How do you grip a long, mostly helical surface on which greasy side chains alternate with glutamates and glutamines? A binder has to cover the hydrocarbon without stranding the polar groups away from water. That was the problem posed by our target, the small subunit of exodeoxyribonuclease 7 from Betaproteobacteria.

The target sequence: MAKTTKVSTSSQVSASSQPESFEAASAELENIVAAMEAGQMSLEASLTAYKRGAELLQYCQKQLQDAQQQVRILEADLLKNYTIPEVHDR

The starting design, a 93-residue minibinder: MPRRRRRRRRRQRRALREQIRELKRKERVQRKIQEEIMERLEKLLKPKRRGGPGSPPRLRKRLEILDLILQFAQLEGRMIEFLIRSFDEFLRD

Folding the sequences together gives this model.
Amino acid sequence: MAKTTKVSTSSQVSASSQPESFEAASAELENIVAAMEAGQMSLEASLTAYKRGAELLQYCQKQLQDAQQQVRILEADLLKNYTIPEVHDR
Amino acid sequence: MPRRRRRRRRRQRRALREQIRELKRKERVQRKIQEEIMERLEKLLKPKRRGGPGSPPRLRKRLEILDLILQFAQLEGRMIEFLIRSFDEFLRD
């Protein structure tokens, strides 16, 4: 007897691990920003969201560093030195 | 005695103010990154003297990469600004 098996949905959003791809990181980051802008976050939730968002940004910046090397060949070294530097404090 | 309650509350507020200062420092760095990206976009979008045919696929790829970098910088700025506002709101209570 064949029975249709429903798609089992674990609605658990991605864990607080490294994202699988640049696109996944970008999508999760946009979700975080939308949740923060909705304005229904507690202070603790906002801190957690910010920490996760910072991790996603670091991941995306690493991926963009590889793209920066290709842009560097076409443009200037400026992007290569532009990794989250302690730049001038003005 | 209500003195000890006031001291604990003052410590918590001081710690939050230190976190706000750190966030403002990050906001300044972010603003500089956004300015740099905008400047590079302006150079790429500025019309050059008419001379040689451009390489549209290469130019389009450059613009796409810079636009992505700008979008992420703007997203970071929005998160920092929101967090600063949330901390300020909490401190008002």

Nothing was measured at the bench; every structure and every effect on binding was a model's prediction. Each mutant was made from, and compared with, the best design so far, which I'll call the baseline.

## Mutant 1: Lys46→Arg

The starting binder had no reliable placement on the target, so Lys46, in its first helix, had no assignable partners. With arginine there, predicted binding was essentially unchanged. The new side chain kept the positive charge and formed no lasting contact with the target.

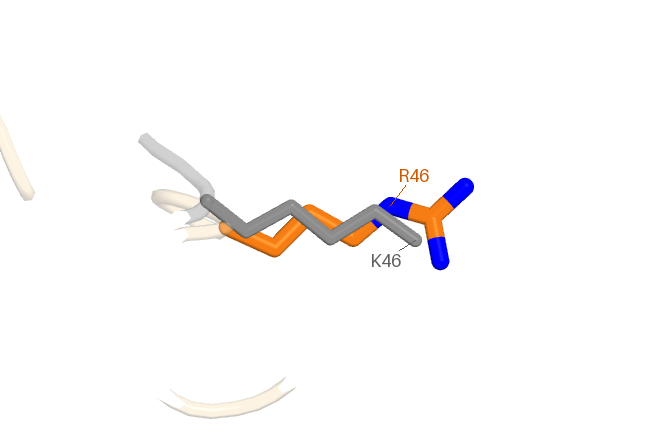
Lys46→Arg, with the old side chain gray and the new one orange; target residues, blue in close-ups, are too distant to appear here. Only one of the repeated predictions is pictured each time, with dashes for its possible hydrogen bonds; only those that persist from model to model count as bonds in the text.

## Mutant 2: Arg78→Asn

In the binder's second helix, Arg78, its partners also unknown, became a shorter, neutral asparagine. Computed binding went down. Neither design docked convincingly, so contacts could not explain the loss.

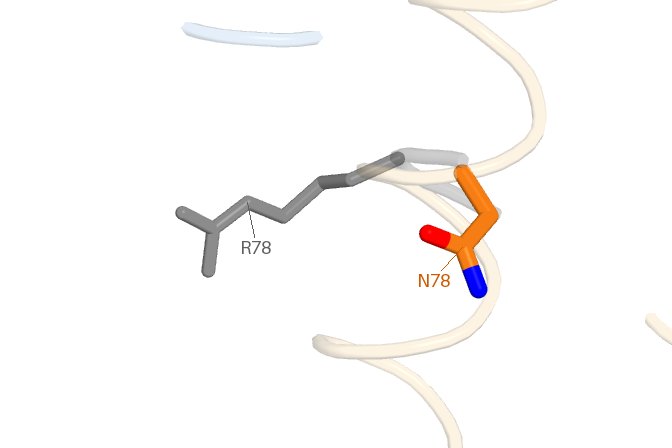
Arg78→Asn, with the old binder laid onto the new pose and no target residue near enough to draw.

## Mutant 3: Ile69→Val

This change trimmed one carbon from Ile69, a second-helix residue with no established contacts. Predicted binding stayed about level, and the binder's placement remained uncertain.

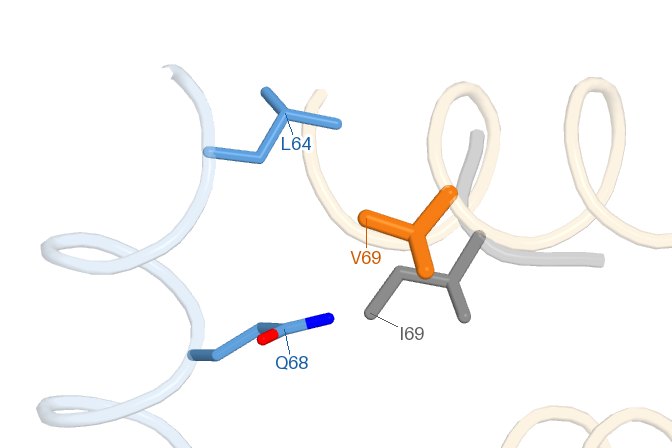
Ile69→Val, shown with target Leu64 and Gln68.

## Mutant 4: Arg28→Leu

Arg28, in the binder's first helix and without known partners, gave way to a hydrophobic leucine. Computed binding hardly moved, and no dependable arrangement of the chains emerged.

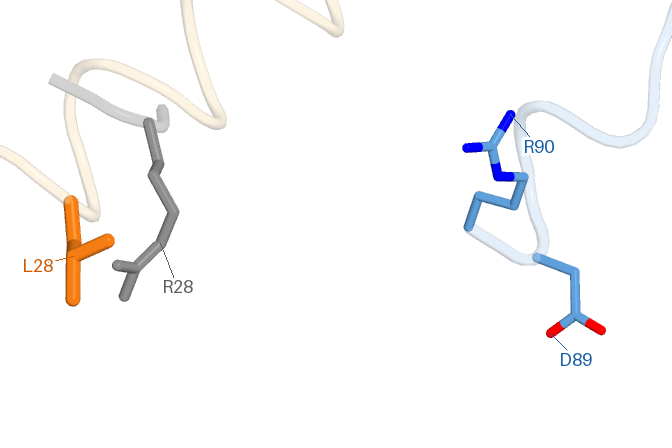
Arg28→Leu, shown with target Asp89 and Arg90.

## Mutant 5: Leu44→Ile

Further along that helix, Leu44, likewise unplaced, became its beta-branched isomer. The mutant was neither a better nor a poorer predicted binder, and its docking was still unresolved.

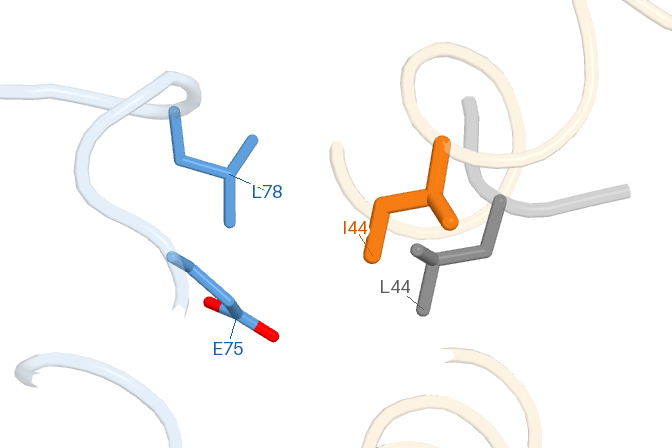
Leu44→Ile, shown with target Glu75 and Leu78.

## Mutant 6: Glu76→Ala

Here the binder's second helix lost a carboxylate whose partners were undetermined. Predicted binding was reduced. The glutamate apparently contributed something, but without a trustworthy complex its role was unclear.

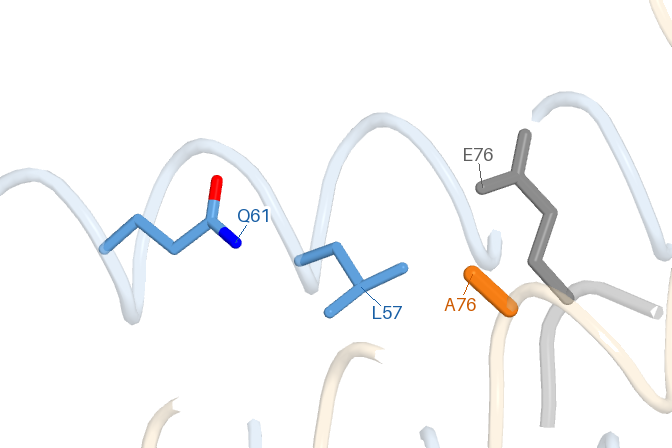
Glu76→Ala, shown with target Leu57 and Gln61.

## Mutant 7: Arg28→Glu

Back at binder Arg28, still without defined contacts, the charge was reversed. Predicted binding was about the same, and the placement stayed doubtful. Positive, negative and greasy side chains had fared alike here, and the starting design remained the baseline.

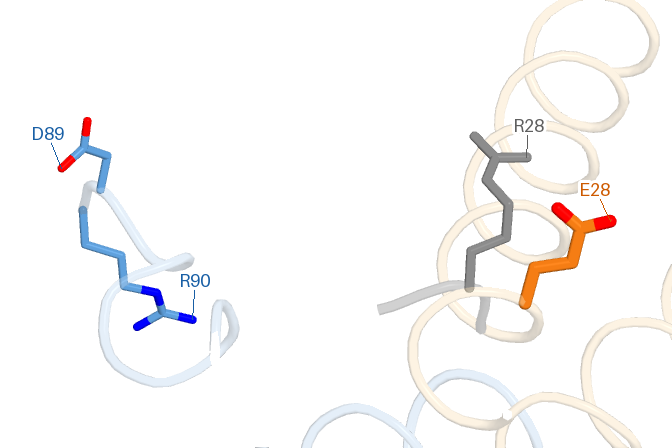
Arg28→Glu, shown with target Asp89 and Arg90.

## Mutant 8: Phe82→Ala

Phe82, in the binder's second helix and with no assignable partners, was cut back to a methyl group. Computed binding went up sharply, and this mutant became the baseline. The binder now had a well-defined position, with Ala82 nestled against target Met36 and Glu37. The likely reading was that the ring had been too bulky to let the helices close together.

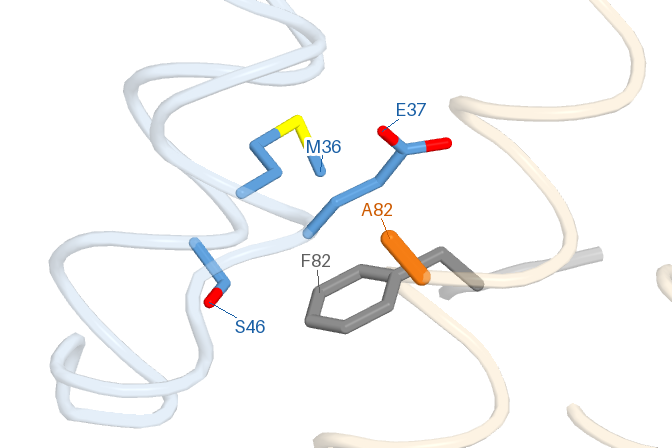
Phe82→Ala, shown with target Met36, Glu37 and Ser46.

## Mutant 9: Ile80→Asp

Nearby, binder Ile80, which only grazed target Tyr50, became aspartate. The result was a far poorer predicted binder. Asp80 held no consistent contact, and the binder sat differently on the target. Losing so light a touch hardly explained this; perhaps the isoleucine supported the binder's own fold, which a charged residue with little liking for helices could unsettle.

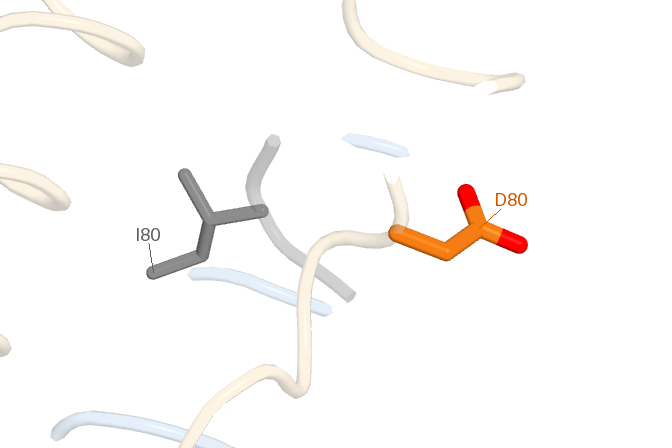
Ile80→Asp, with the old binder laid onto the new pose and no target residue within drawing range.

## Mutant 10: Lys61→Gly and Ile80→Val

Two second-helix residues changed together: Lys61, which brushed target Val71, and Ile80, at the edge of target Tyr50. Predicted binding was greatly reduced.

Gly61 had no stable partner, while Val80 rested against Tyr50. The binder shifted, bringing its first-helix Ile33, Glu36 and Ile37 against target Leu79, Leu78 and Glu75, respectively. Meanwhile its Arg62 lost target Val71 and a salt bridge to Glu75, and its Ile65 left target Gln68. Glycine may have loosened the helix, but neither change was tested alone.

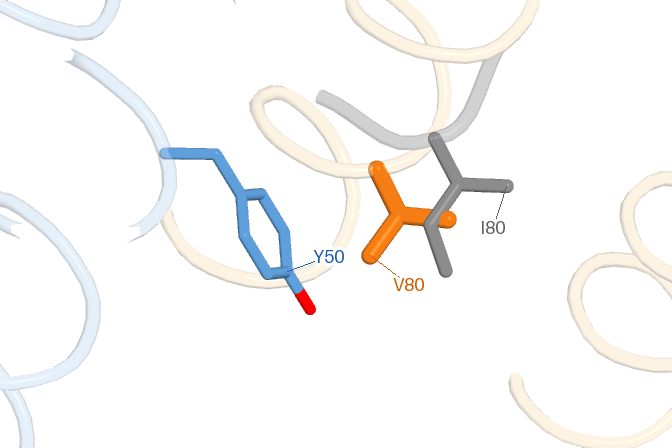
Ile80→Val and target Tyr50, with the old binder laid onto the new pose.

## Mutant 11: Met79→Thr

Met79 reached from the binder's second helix in among target Val33, Met36, Tyr50 and Gly53. With threonine in its place, computed binding went down steeply, and the binder no longer docked reliably. A short, polar, branched side chain probably could not fill the hydrophobic hollow that flexible methionine had occupied.

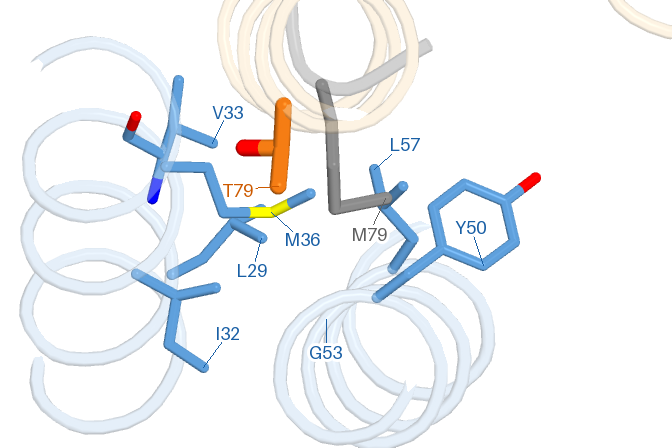
Met79→Thr, with the mutant laid onto the earlier pose among target residues including Val33, Met36, Tyr50 and Gly53.

## Mutant 12: Leu83→Ala and Ser86→Leu

Toward the end of the second helix, binder Leu83 lay against target Ser46, Leu47 and Tyr50, while binder Ser86 hydrogen-bonded to that same Ser46. Changing both improved predicted binding, and the pair was carried forward.

Ala83 kept only Tyr50, whereas Leu86 covered target Met36, Gly39 and Ser46. The binder shifted, so that its Leu16 met target Leu43, its Leu23 met Tyr50, and its Glu76 hydrogen-bonded to Gln61, although its Arg62 let go of Val71 and Glu75. Moving hydrophobic bulk one turn along the helix may have improved the fit, but the credit belonged to the pair.

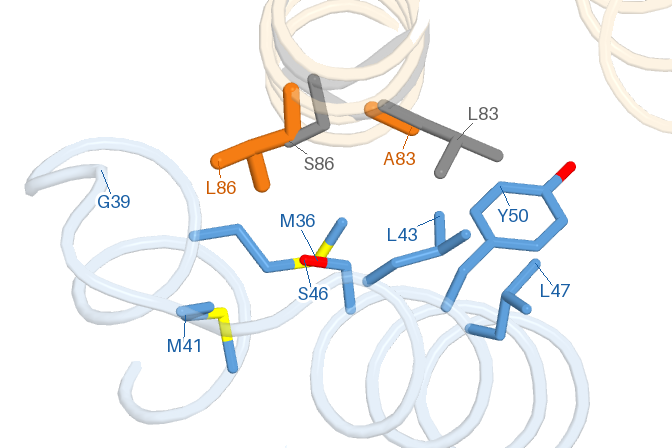
Leu83→Ala and Ser86→Leu, shown with target residues including Met36, Gly39, Ser46 and Tyr50.

## Mutant 13: Ile69→Lys

Binder Ile69, which by now leaned on target Leu64, became lysine. This was a better predicted binder and took over as the baseline.

Lys69 retained Leu64 and added hydrogen bonds to target Gln65 and Gln68, while binder Arg62 regained target Val71 and its salt bridge with Glu75. Lysine plausibly suited this mixed patch because its hydrocarbon stem could cover the leucine while its amine reached the amides. The earlier valine offered no such polar tip, though it was tested before the binder had a settled position.

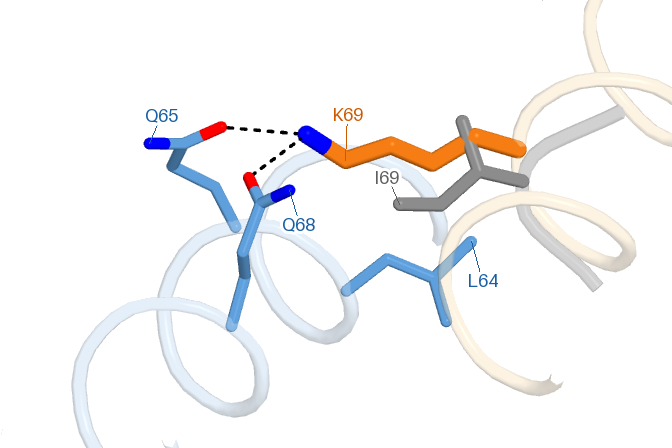
Ile69→Lys, shown with target Leu64, Gln65 and Gln68.

## Mutant 14: Arg58→Asn

Early in the second helix, binder Arg58 lay across target Glu75 and Leu78. Shortening it to asparagine left predicted binding much as it was, and the baseline stood. Asn58 touched target Val71 and Glu75, perhaps trading one modest contact for another.

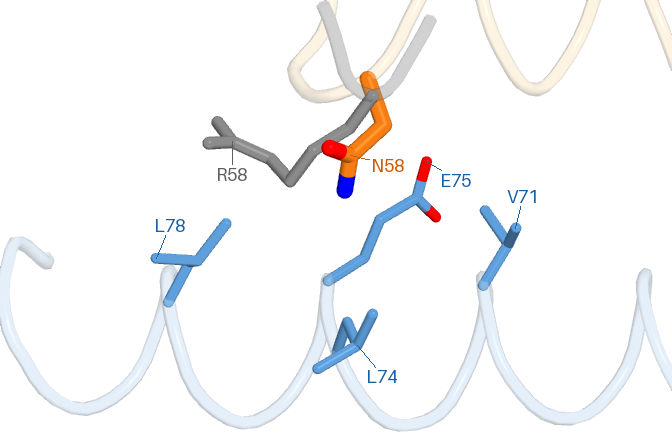
Arg58→Asn, shown with target Val71, Leu74, Glu75 and Leu78.

## Mutant 15: Arg78→Tyr and Leu86→Ala

Binder Arg78 ran along target Val33 and formed a salt bridge with Glu37, while binder Leu86 covered target Met36, Gly39, Met41 and Ser46. With both replaced, computed binding went down.

Tyr78 merely skimmed Val33 and Glu37, Ala86 scarcely reached Ser46, and binder Leu75 lost its hold on Val33. Either the missing charge pair or the missing hydrophobic bulk could have been responsible. The earlier loss with asparagine at 78 was consistent with a role for arginine, but could not apportion the blame here.

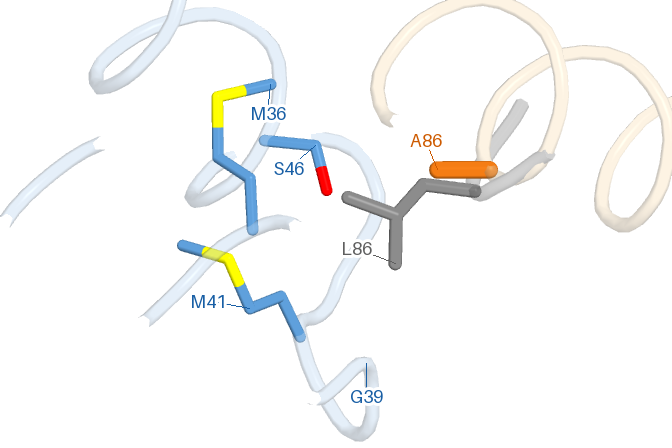
Leu86→Ala, shown with target Met36, Gly39, Met41 and Ser46.

## Mutant 16: Lys43→Arg

Lys43, in the binder's first helix, had no persistent contact with the target. With arginine, predicted binding was effectively unchanged, so the baseline was kept. Arg43 found no partner either, presumably because this position lay outside the interface.

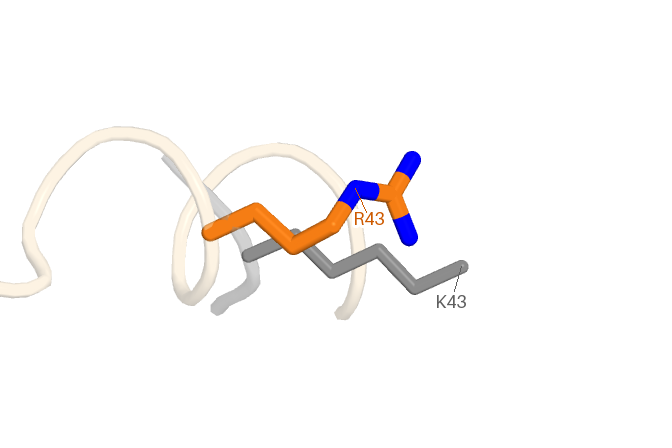
Lys43→Arg, with no target residue close enough to show.

## What the predictions favored

The best design overall was mutant 13, which carried Phe82→Ala, Leu83→Ala, Ser86→Leu and Ile69→Lys. It was a far better predicted binder than the start, with a confidently modelled interface.

Its sequence: MPRRRRRRRRRQRRALREQIRELKRKERVQRKIQEEIMERLEKLLKPKRRGGPGSPPRLRKRLEILDLKLQFAQLEGRMIEAAIRLFDEFLRD

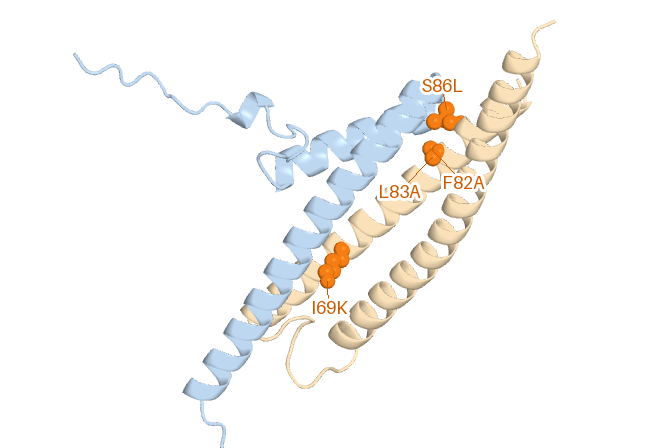
The whole final complex, with the target pale blue, the binder pale orange and side chains that differ from the start as orange spheres.

So what did this target want? In the model, the binder's second helix carried most of the interface, with a hydrophobic middle of Leu68, Phe72, Leu75 and Met79. Phe72 sat among target residues including Phe22, Leu29 and Leu57. Further along, binder Leu86, Phe87 and Phe90 covered the region around target Met41, Leu43 and Ser46, with first-helix Leu16 and Leu23 adding contacts nearby. Many of these positions were never varied, so their importance rested on structure alone.

The predictions favored a long hydrophobic side chain at binder position 79, a small one at 82, and alanine at 83 together with leucine at 86. Around that core they favored long polar partners: Lys69 for target Gln65 and Gln68, Glu76 for target Gln61, and Arg78 and Arg62 for target Glu37 and Glu75, respectively. They argued against a bulky ring at 82, threonine at 79, aspartate at 80, glycine at 61 combined with valine at 80, and stripping the charged side chains from 76 or 78.